The target was the chemotaxis protein CheW from Betaproteobacteria: MAKKTSLRDFQHYLAGRLTTAAQGKGAASWLAIEVGGAPWLIELSDSGEIVQAPTLAKVPLTQPWFAGIANIRGNLYAVTDFSVFCGGPQTPLNASSRLLLVGTRFGENASLLVSRMLGLKNPEDFTPADADCPGPVWGAQQYLDSHGRAWRKLAVRDLLADQNFMNIGA

The starting design was an 83-residue minibinder: MEYLKRRFEEGGKDPRVAEVSEHPNVLILHLPEGDPEEDIHIVMKDNEVRVMDHEELLEYDPEVAEEAFRESEELHAEIRRRQ

This is the structural model for those sequences.
Amino acid sequence: MAKKTSLRDFQHYLAGRLTTAAQGKGAASWLAIEVGGAPWLIELSDSGEIVQAPTLAKVPLTQPWFAGIANIRGNLYAVTDFSVFCGGPQTPLNASSRLLLVGTRFGENASLLVSRMLGLKNPEDFTPADADCPGPVWGAQQYLDSHGRAWRKLAVRDLLADQNFMNIGA
Amino acid sequence: MEYLKRRFEEGGKDPRVAEVSEHPNVLILHLPEGDPEEDIHIVMKDNEVRVMDHEELLEYDPEVAEEAFRESEELHAEIRRRQ
Repeated sequence: MAKKTSLRDFQHYLAGRLTTAAQGKGAASWLAIEVGGAPWLIELSDSGEIVQAPTLAKVPLTQPWFAGIANIRGNLYAVTDFSVFCGGPQTPLNASSRLLLVGTRFGENASLLVSRMLGLKNPEDFTPADADCPGPVWGAQQYLDSHGRAWRKLAVRDLLADQNFMNIGA
Repeated sequence: MEYLKRRFEEGGKDPRVAEVSEHPNVLILHLPEGDPEEDIHIVMKDNEVRVMDHEELLEYDPEVAEEAFRESEELHAEIRRRQ
């Protein structure tokens, strides 16, 4: 039986991991997320705040991967369904799904809707794959974990500057 | 509001969104190929956000609705002059 993890529990877990990282002991600095059933990695410093997805306002005449607009404490965020943006299935809105406010480091109200958090990872536990993934540069980096499972690492800066990402009109 | 405005305006590939204007608690997407009443209004309300048509906005905030409609009429007139 899968254990339920609340956002508050995850935030407490994340805070503990960040404290360990501040002590300089080879700490986990990659955030693991699930996107359309596939595993992804993101620099923890790029993730921004992680929140439960609020009610989204759908906007007509927008790309199918544009999930809508969220109001988070009085600030409007653009919400991208990252699975659909990558060509995968629509992300369900349920107790496991999260918004990552990835634009915060760059002063932008961008967010990604992902299916669930998979915890923090130590880069030392991964080996760069020999070949990049085909496709855009923001998702080209690939790593293998100790079990041989392939993970793609998101380059947030490159995603936020990508013209297909910026073009939400359909 | 500035980021959303940029995302809608810099999309460039959809000629149906010509201009975005910003008001307190409302972002307006002007659709020059339609009538002024067809503009899309993205309204902040408490801790929520809603998409409203012109009639809904009139009930919610008549001052903003009248200003938005005037802006839309000016935009549509500008487009007709260029044609």

The site on CheW was largely hydrophobic, comprising strand residues Ile69, Leu76 and Ala78, a loop from Ala57 to Thr62, and the C-terminal segment around Met166 and Ile168. The binder engaged it mainly through its first helix and its third and fourth strands. All complexes were modelled, and all outcomes were predicted from them rather than measured. Each mutant was compared with its parent, the best design so far, which was initially the starting design.

The first mutant combined L4Y and E10Y in the binder's first helix, where Leu4 rested on target Ile69, Leu76 and Ala78 and Glu10 grazed Met166. It scored far below the parent and was discarded. The complex could not be modelled reliably, but tyrosine may have been too bulky for position 4.

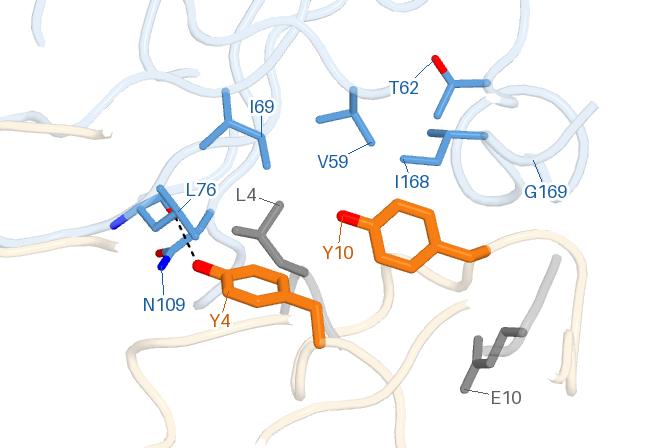
L4Y and E10Y near target Ile69, Leu76 and Ile168, with old side chains gray, new ones orange and target residues blue. Throughout, dashed lines are the polar contacts of just the one model drawn; the description keeps to bonds found in a majority of the models.

L29Y and N47M altered binder residues that only brushed target Val59 and Asn71, respectively. The pair was predicted to weaken binding greatly. No dependable binding mode emerged, and such marginal contacts did not explain the loss.

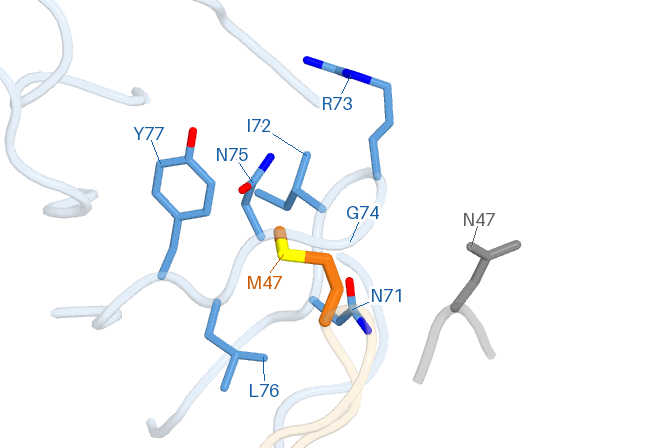
N47M, laid onto the parent's pose, beside target Asn71, Arg73 and Gly74.

F8Y added a hydroxyl to a ring lying against target Val59, Ile69 and Ile168, while V49I enlarged a side chain touching Ala57, Ile69, Ala70, Asn71 and Leu76. This mutant scored far below the parent, and its placement was uncertain. A buried hydroxyl or crowding at position 49 could have been responsible.

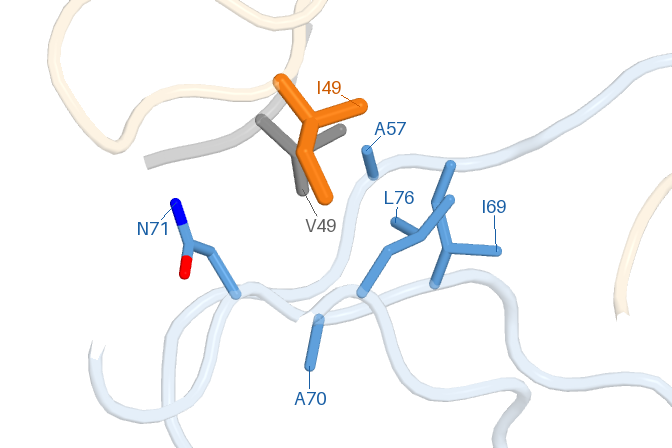
V49I among target Ala57, Ile69, Ala70, Asn71 and Leu76.

L4K put a charge in place of the leucine on the target's strands, and V51Q replaced a valine touching target Val59. Together they were predicted to be strongly deleterious. The interface was unresolved, although both mutations plausibly forced polar groups to shed water against nonpolar surface.

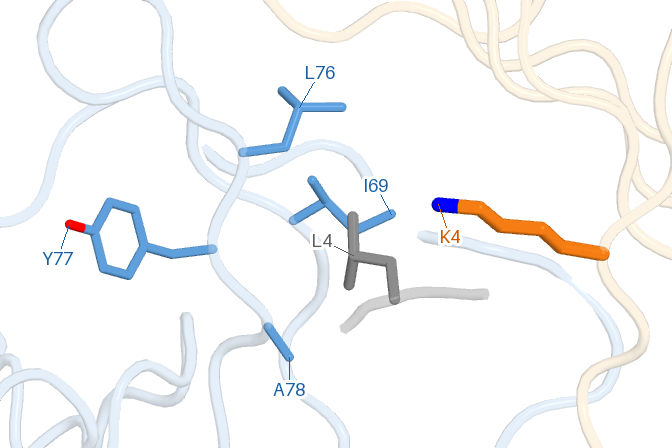
L4K, superimposed on the parent's pose, with target Ile69, Leu76 and Ala78.

F8V removed the ring contacting target Val59, Ile69 and Ile168, and E48Q neutralized a residue joined to target Asn71 by a backbone hydrogen bond. Predicted binding weakened sharply, with no trustworthy complex. Since a backbone bond need not depend on the side chain, lost packing at position 8 seemed the likelier cause.

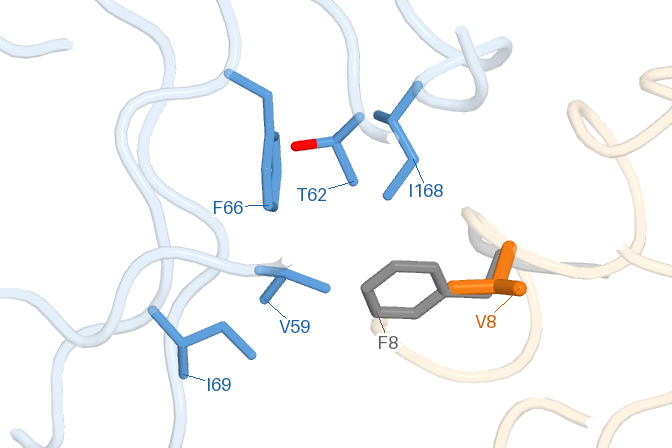
F8V with target Val59, Phe66, Ile69 and Ile168.

In the D14N and E48R mutant, the residues replaced were a loop aspartate against target Gly169 and Ala170 and the glutamate beside Asn71. It scored below the parent and could not be positioned with confidence. Both mutations made the binder less negative, but the contacts offered no clear explanation.

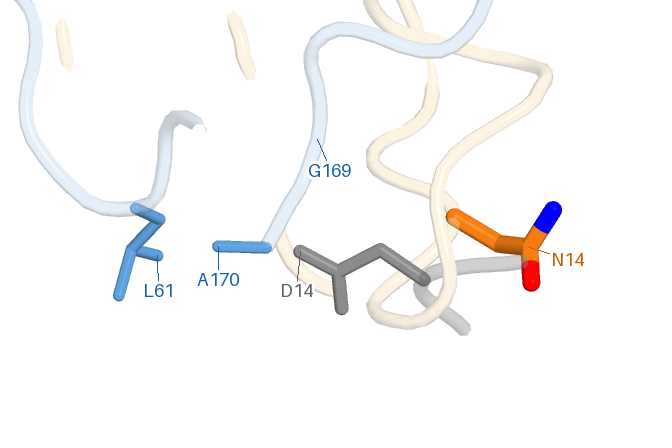
D14N, overlaid on the parent's pose, near target Leu61, Gly169 and Ala170.

L4E placed an acid where leucine had met target Ile69, Leu76 and Ala78, and R16H shortened a side chain resting on target Leu61. The combination was predicted to be highly deleterious. No reliable contacts could be assigned, though a carboxylate would probably be costly to bury on those hydrophobic strands.

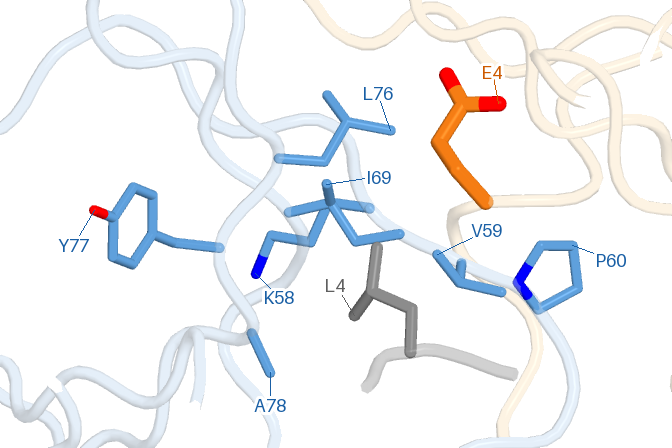
L4E, laid onto the parent's pose, facing target Ile69, Leu76 and Ala78.

Binder Tyr3, which lay across target Ala78, Glu108, Asn109 and Ala110, was changed by Y3Q, alongside D14H near the target's C terminus. The mutant scored below the parent. Its orientation was ill defined, perhaps because glutamine could not cover the surface that the ring had occupied.

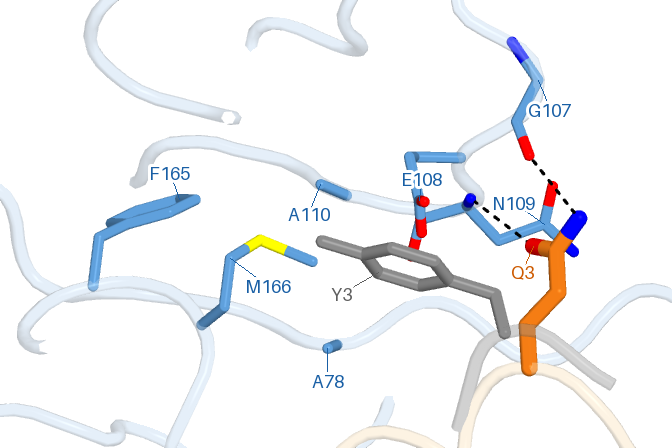
Y3Q beside target Ala78, Glu108, Asn109 and Ala110.

Y3M and L4I placed nonpolar side chains at adjacent helix positions whose original residues both touched target Ala78. They were predicted to weaken binding, and no convincing complex formed. Loss of the aromatic ring may have mattered, but the two effects could not be separated.

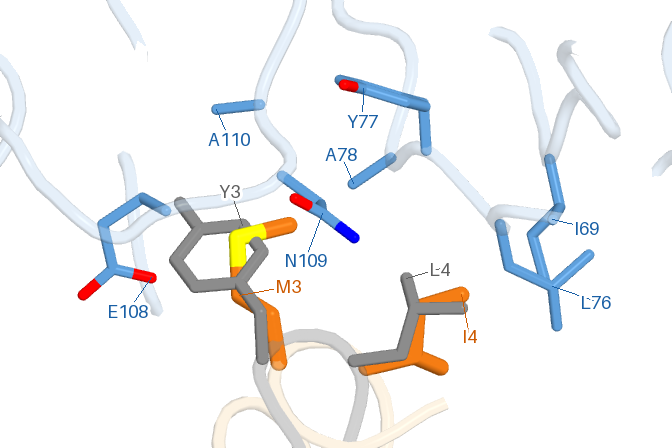
Y3M and L4I with target Ile69, Leu76, Ala78 and Asn109.

Y3A cut the same tyrosine back to a methyl group. It came with R7L, replacing an arginine that hydrogen-bonded to the backbone of target Phe165 and leaned on Phe165, Met166 and Ile168. The result scored far below the parent and lacked a settled binding mode, possibly because alanine left the tyrosine's patch bare.

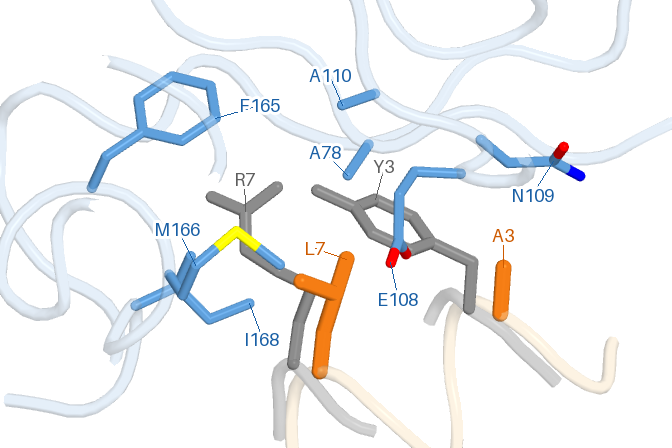
R7L and Y3A near target Ala78, Asn109, Phe165 and Met166.

R7F exchanged that arginine for an aromatic ring, while N47V changed a loop residue in glancing contact with target Asn71. A large weakening of binding was predicted. The model was too uncertain to show why, though valine may have suited the loop's backbone less well than asparagine.

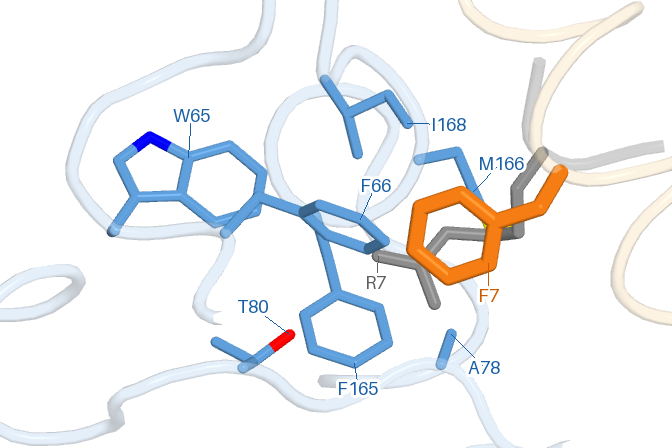
R7F among target Phe66, Phe165, Met166 and Ile168.

F8Y and E10Y were then paired, putting tyrosines where the binder touched target Val59, Ile69 and Ile168 and skimmed Met166. This mutant scored below the parent, without a credible docked arrangement. A hydroxyl in the nonpolar surroundings of position 8 was again a possible cause.

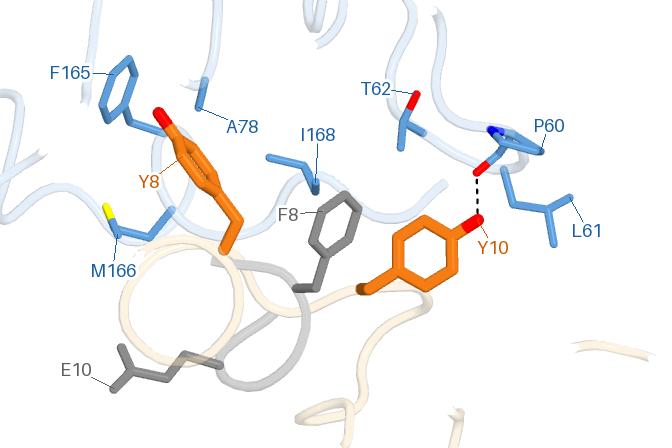
F8Y and E10Y near target Leu61, Met166 and Ile168.

L4R and R7I effectively moved the arginine from the position facing target Phe165 and Met166 to the one facing Ile69 and Leu76. The exchange was predicted to be severely deleterious. Its contacts were indeterminate, but the result resembled those of the other mutants with a charge at position 4.

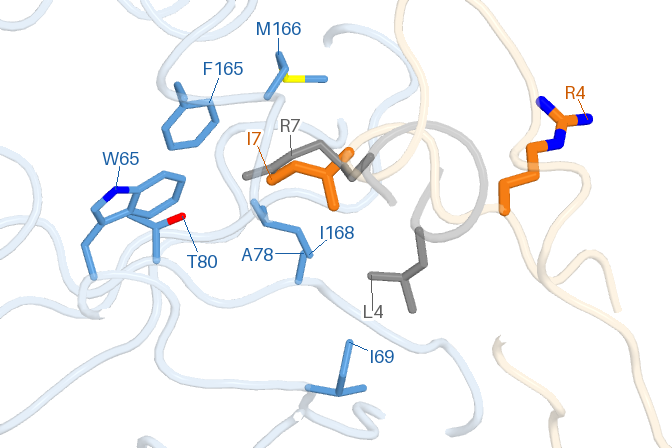
R7I and L4R with target Ile69, Ala78, Met166 and Ile168.

R7F was combined with D14S, altering two residues that contacted the target's C-terminal segment. The mutant scored below the parent, which therefore remained the starting design. Phe7 retained packing against target Phe165, Met166 and Ile168 and reached Phe66 and Ala78, but lacked arginine's hydrogen bond. Ser14 made no lasting contact, and binder Arg16 left target Leu61. These losses may have outweighed the added packing.

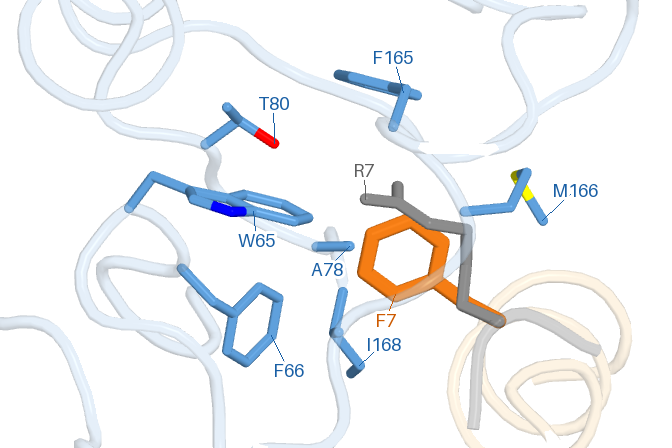
R7F with target Phe66, Ala78, Phe165, Met166 and Ile168.

R7L, at the arginine bonded to target Phe165, was next joined by G12F, at a loop glycine that scarcely reached target Asn167. The pair was predicted to strengthen binding greatly, and this mutant became the parent. Leu7 settled against target Phe66, Met166 and Ile168, while Phe12 spanned Leu61, Thr62, Ile168 and Gly169. Binder Gly11 gained backbone-to-backbone hydrogen bonds with target Ile168 and Gly169, and Val51 reached target Pro60. In exchange, binder Met1, Leu4 and Arg16 lost contact with Leu76, Ile69 and Leu61, respectively. The new ring probably tied two target loops together and helped the backbones pair. Because R7L had fared poorly alongside Y3A, leucine was no guarantee of improvement, and neither mutation was tested alone.

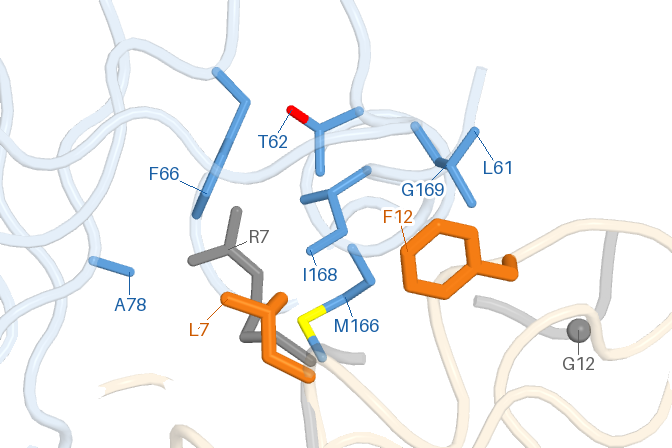
R7L and G12F among target Leu61, Thr62, Phe66, Met166, Ile168 and Gly169.

On this parent, L4I changed a leucine now touching target Leu76 and Ala78, and K5I replaced a lysine with no persistent target contact. The mutant scored far above the parent and succeeded it. Ile4 kept both contacts and recovered target Ile69, whereas Ile5 stayed out of the interface. Binder Met1 and Tyr3 gained packing against target Leu76 and Ala78, respectively, although Phe8 lost Val59 and Ile69, and Gly11 lost its bond to Ile168. Isoleucine's branching may have fitted the strands better in this background. However, L4I had brought no net gain with Y3M, and an indirect contribution from K5I remained possible.

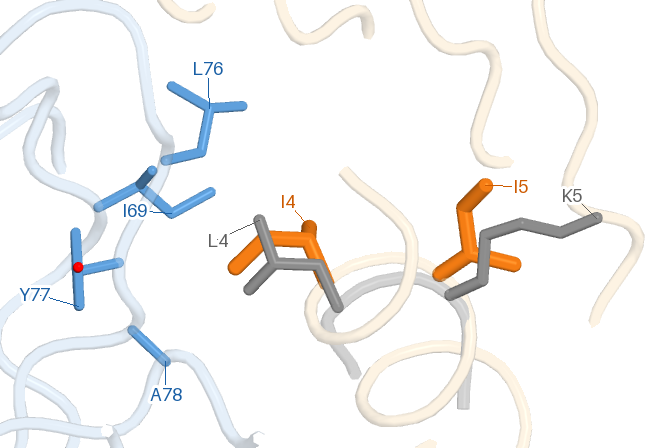
L4I and K5I beside target Ile69, Leu76, Tyr77 and Ala78.

I40A trimmed a binder strand residue resting on target Pro60, and V51E introduced a charge where valine met target Ala57, Lys58 and Val59. These mutations were predicted to be strongly deleterious and were not retained. Ala40 still touched Pro60, but Glu51 only grazed Ala57 and Lys58. Binder Leu7 lost target Phe66, while Tyr3, Ile4 and Phe8 picked up Met166, Tyr77 and Val59, respectively. Poorer hydrophobic coverage of the target loop was the likely cost, with no salt bridge to Lys58 to offset it.

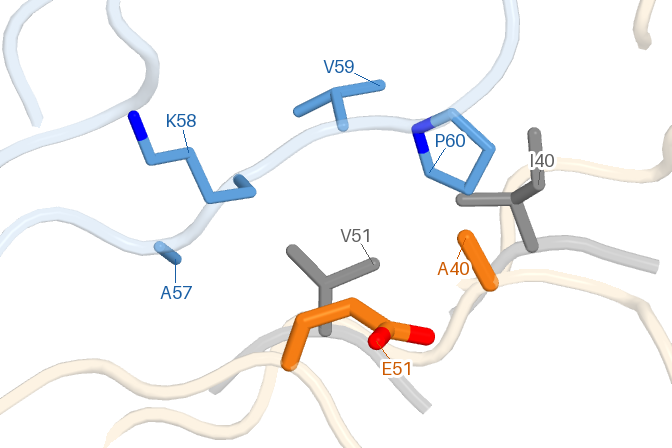
V51E and I40A against target Ala57, Lys58, Val59 and Pro60.

The best design carried L4I, K5I, R7L and G12F, scored far above the starting design and had a confidently predicted interface: MEYIIRLFEEGFKDPRVAEVSEHPNVLILHLPEGDPEEDIHIVMKDNEVRVMDHEELLEYDPEVAEEAFRESEELHAEIRRRQ

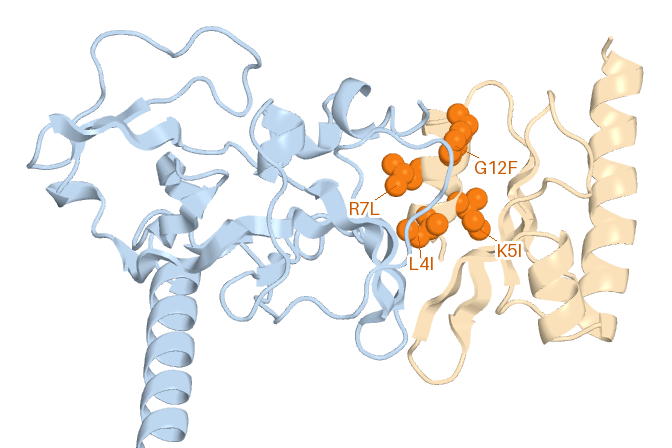
The final complex, with the target pale blue, the binder pale orange and side chains differing from the start as orange spheres.

Overall, the predictions favored a binder that covered CheW's hydrophobic surface with closely fitting nonpolar side chains. In the helix, this meant isoleucine at position 4 against target Ile69, Leu76 and Ala78, leucine at position 7 against Phe66, Met166 and Ile168, and the original aromatic residues at positions 3 and 8. Leu7 was favored in the company of Phe12, which bridged target Leu61 and the C-terminal segment. On the binder's strands, aliphatic or methionine side chains at positions 40, 42, 44, 49 and 51 completed the packing. Polar links came from the salt bridge between binder Arg6 and target Glu108, which was never varied, and backbone hydrogen bonds from Gly11 and Glu48 to target Gly169 and Asn71.

The predictions disfavored mutants with a charge or tyrosine at position 4, no ring at position 3, tyrosine or valine at position 8, or a polar residue at position 51. Because mutations always came in pairs, each of these single-position preferences remained an inference.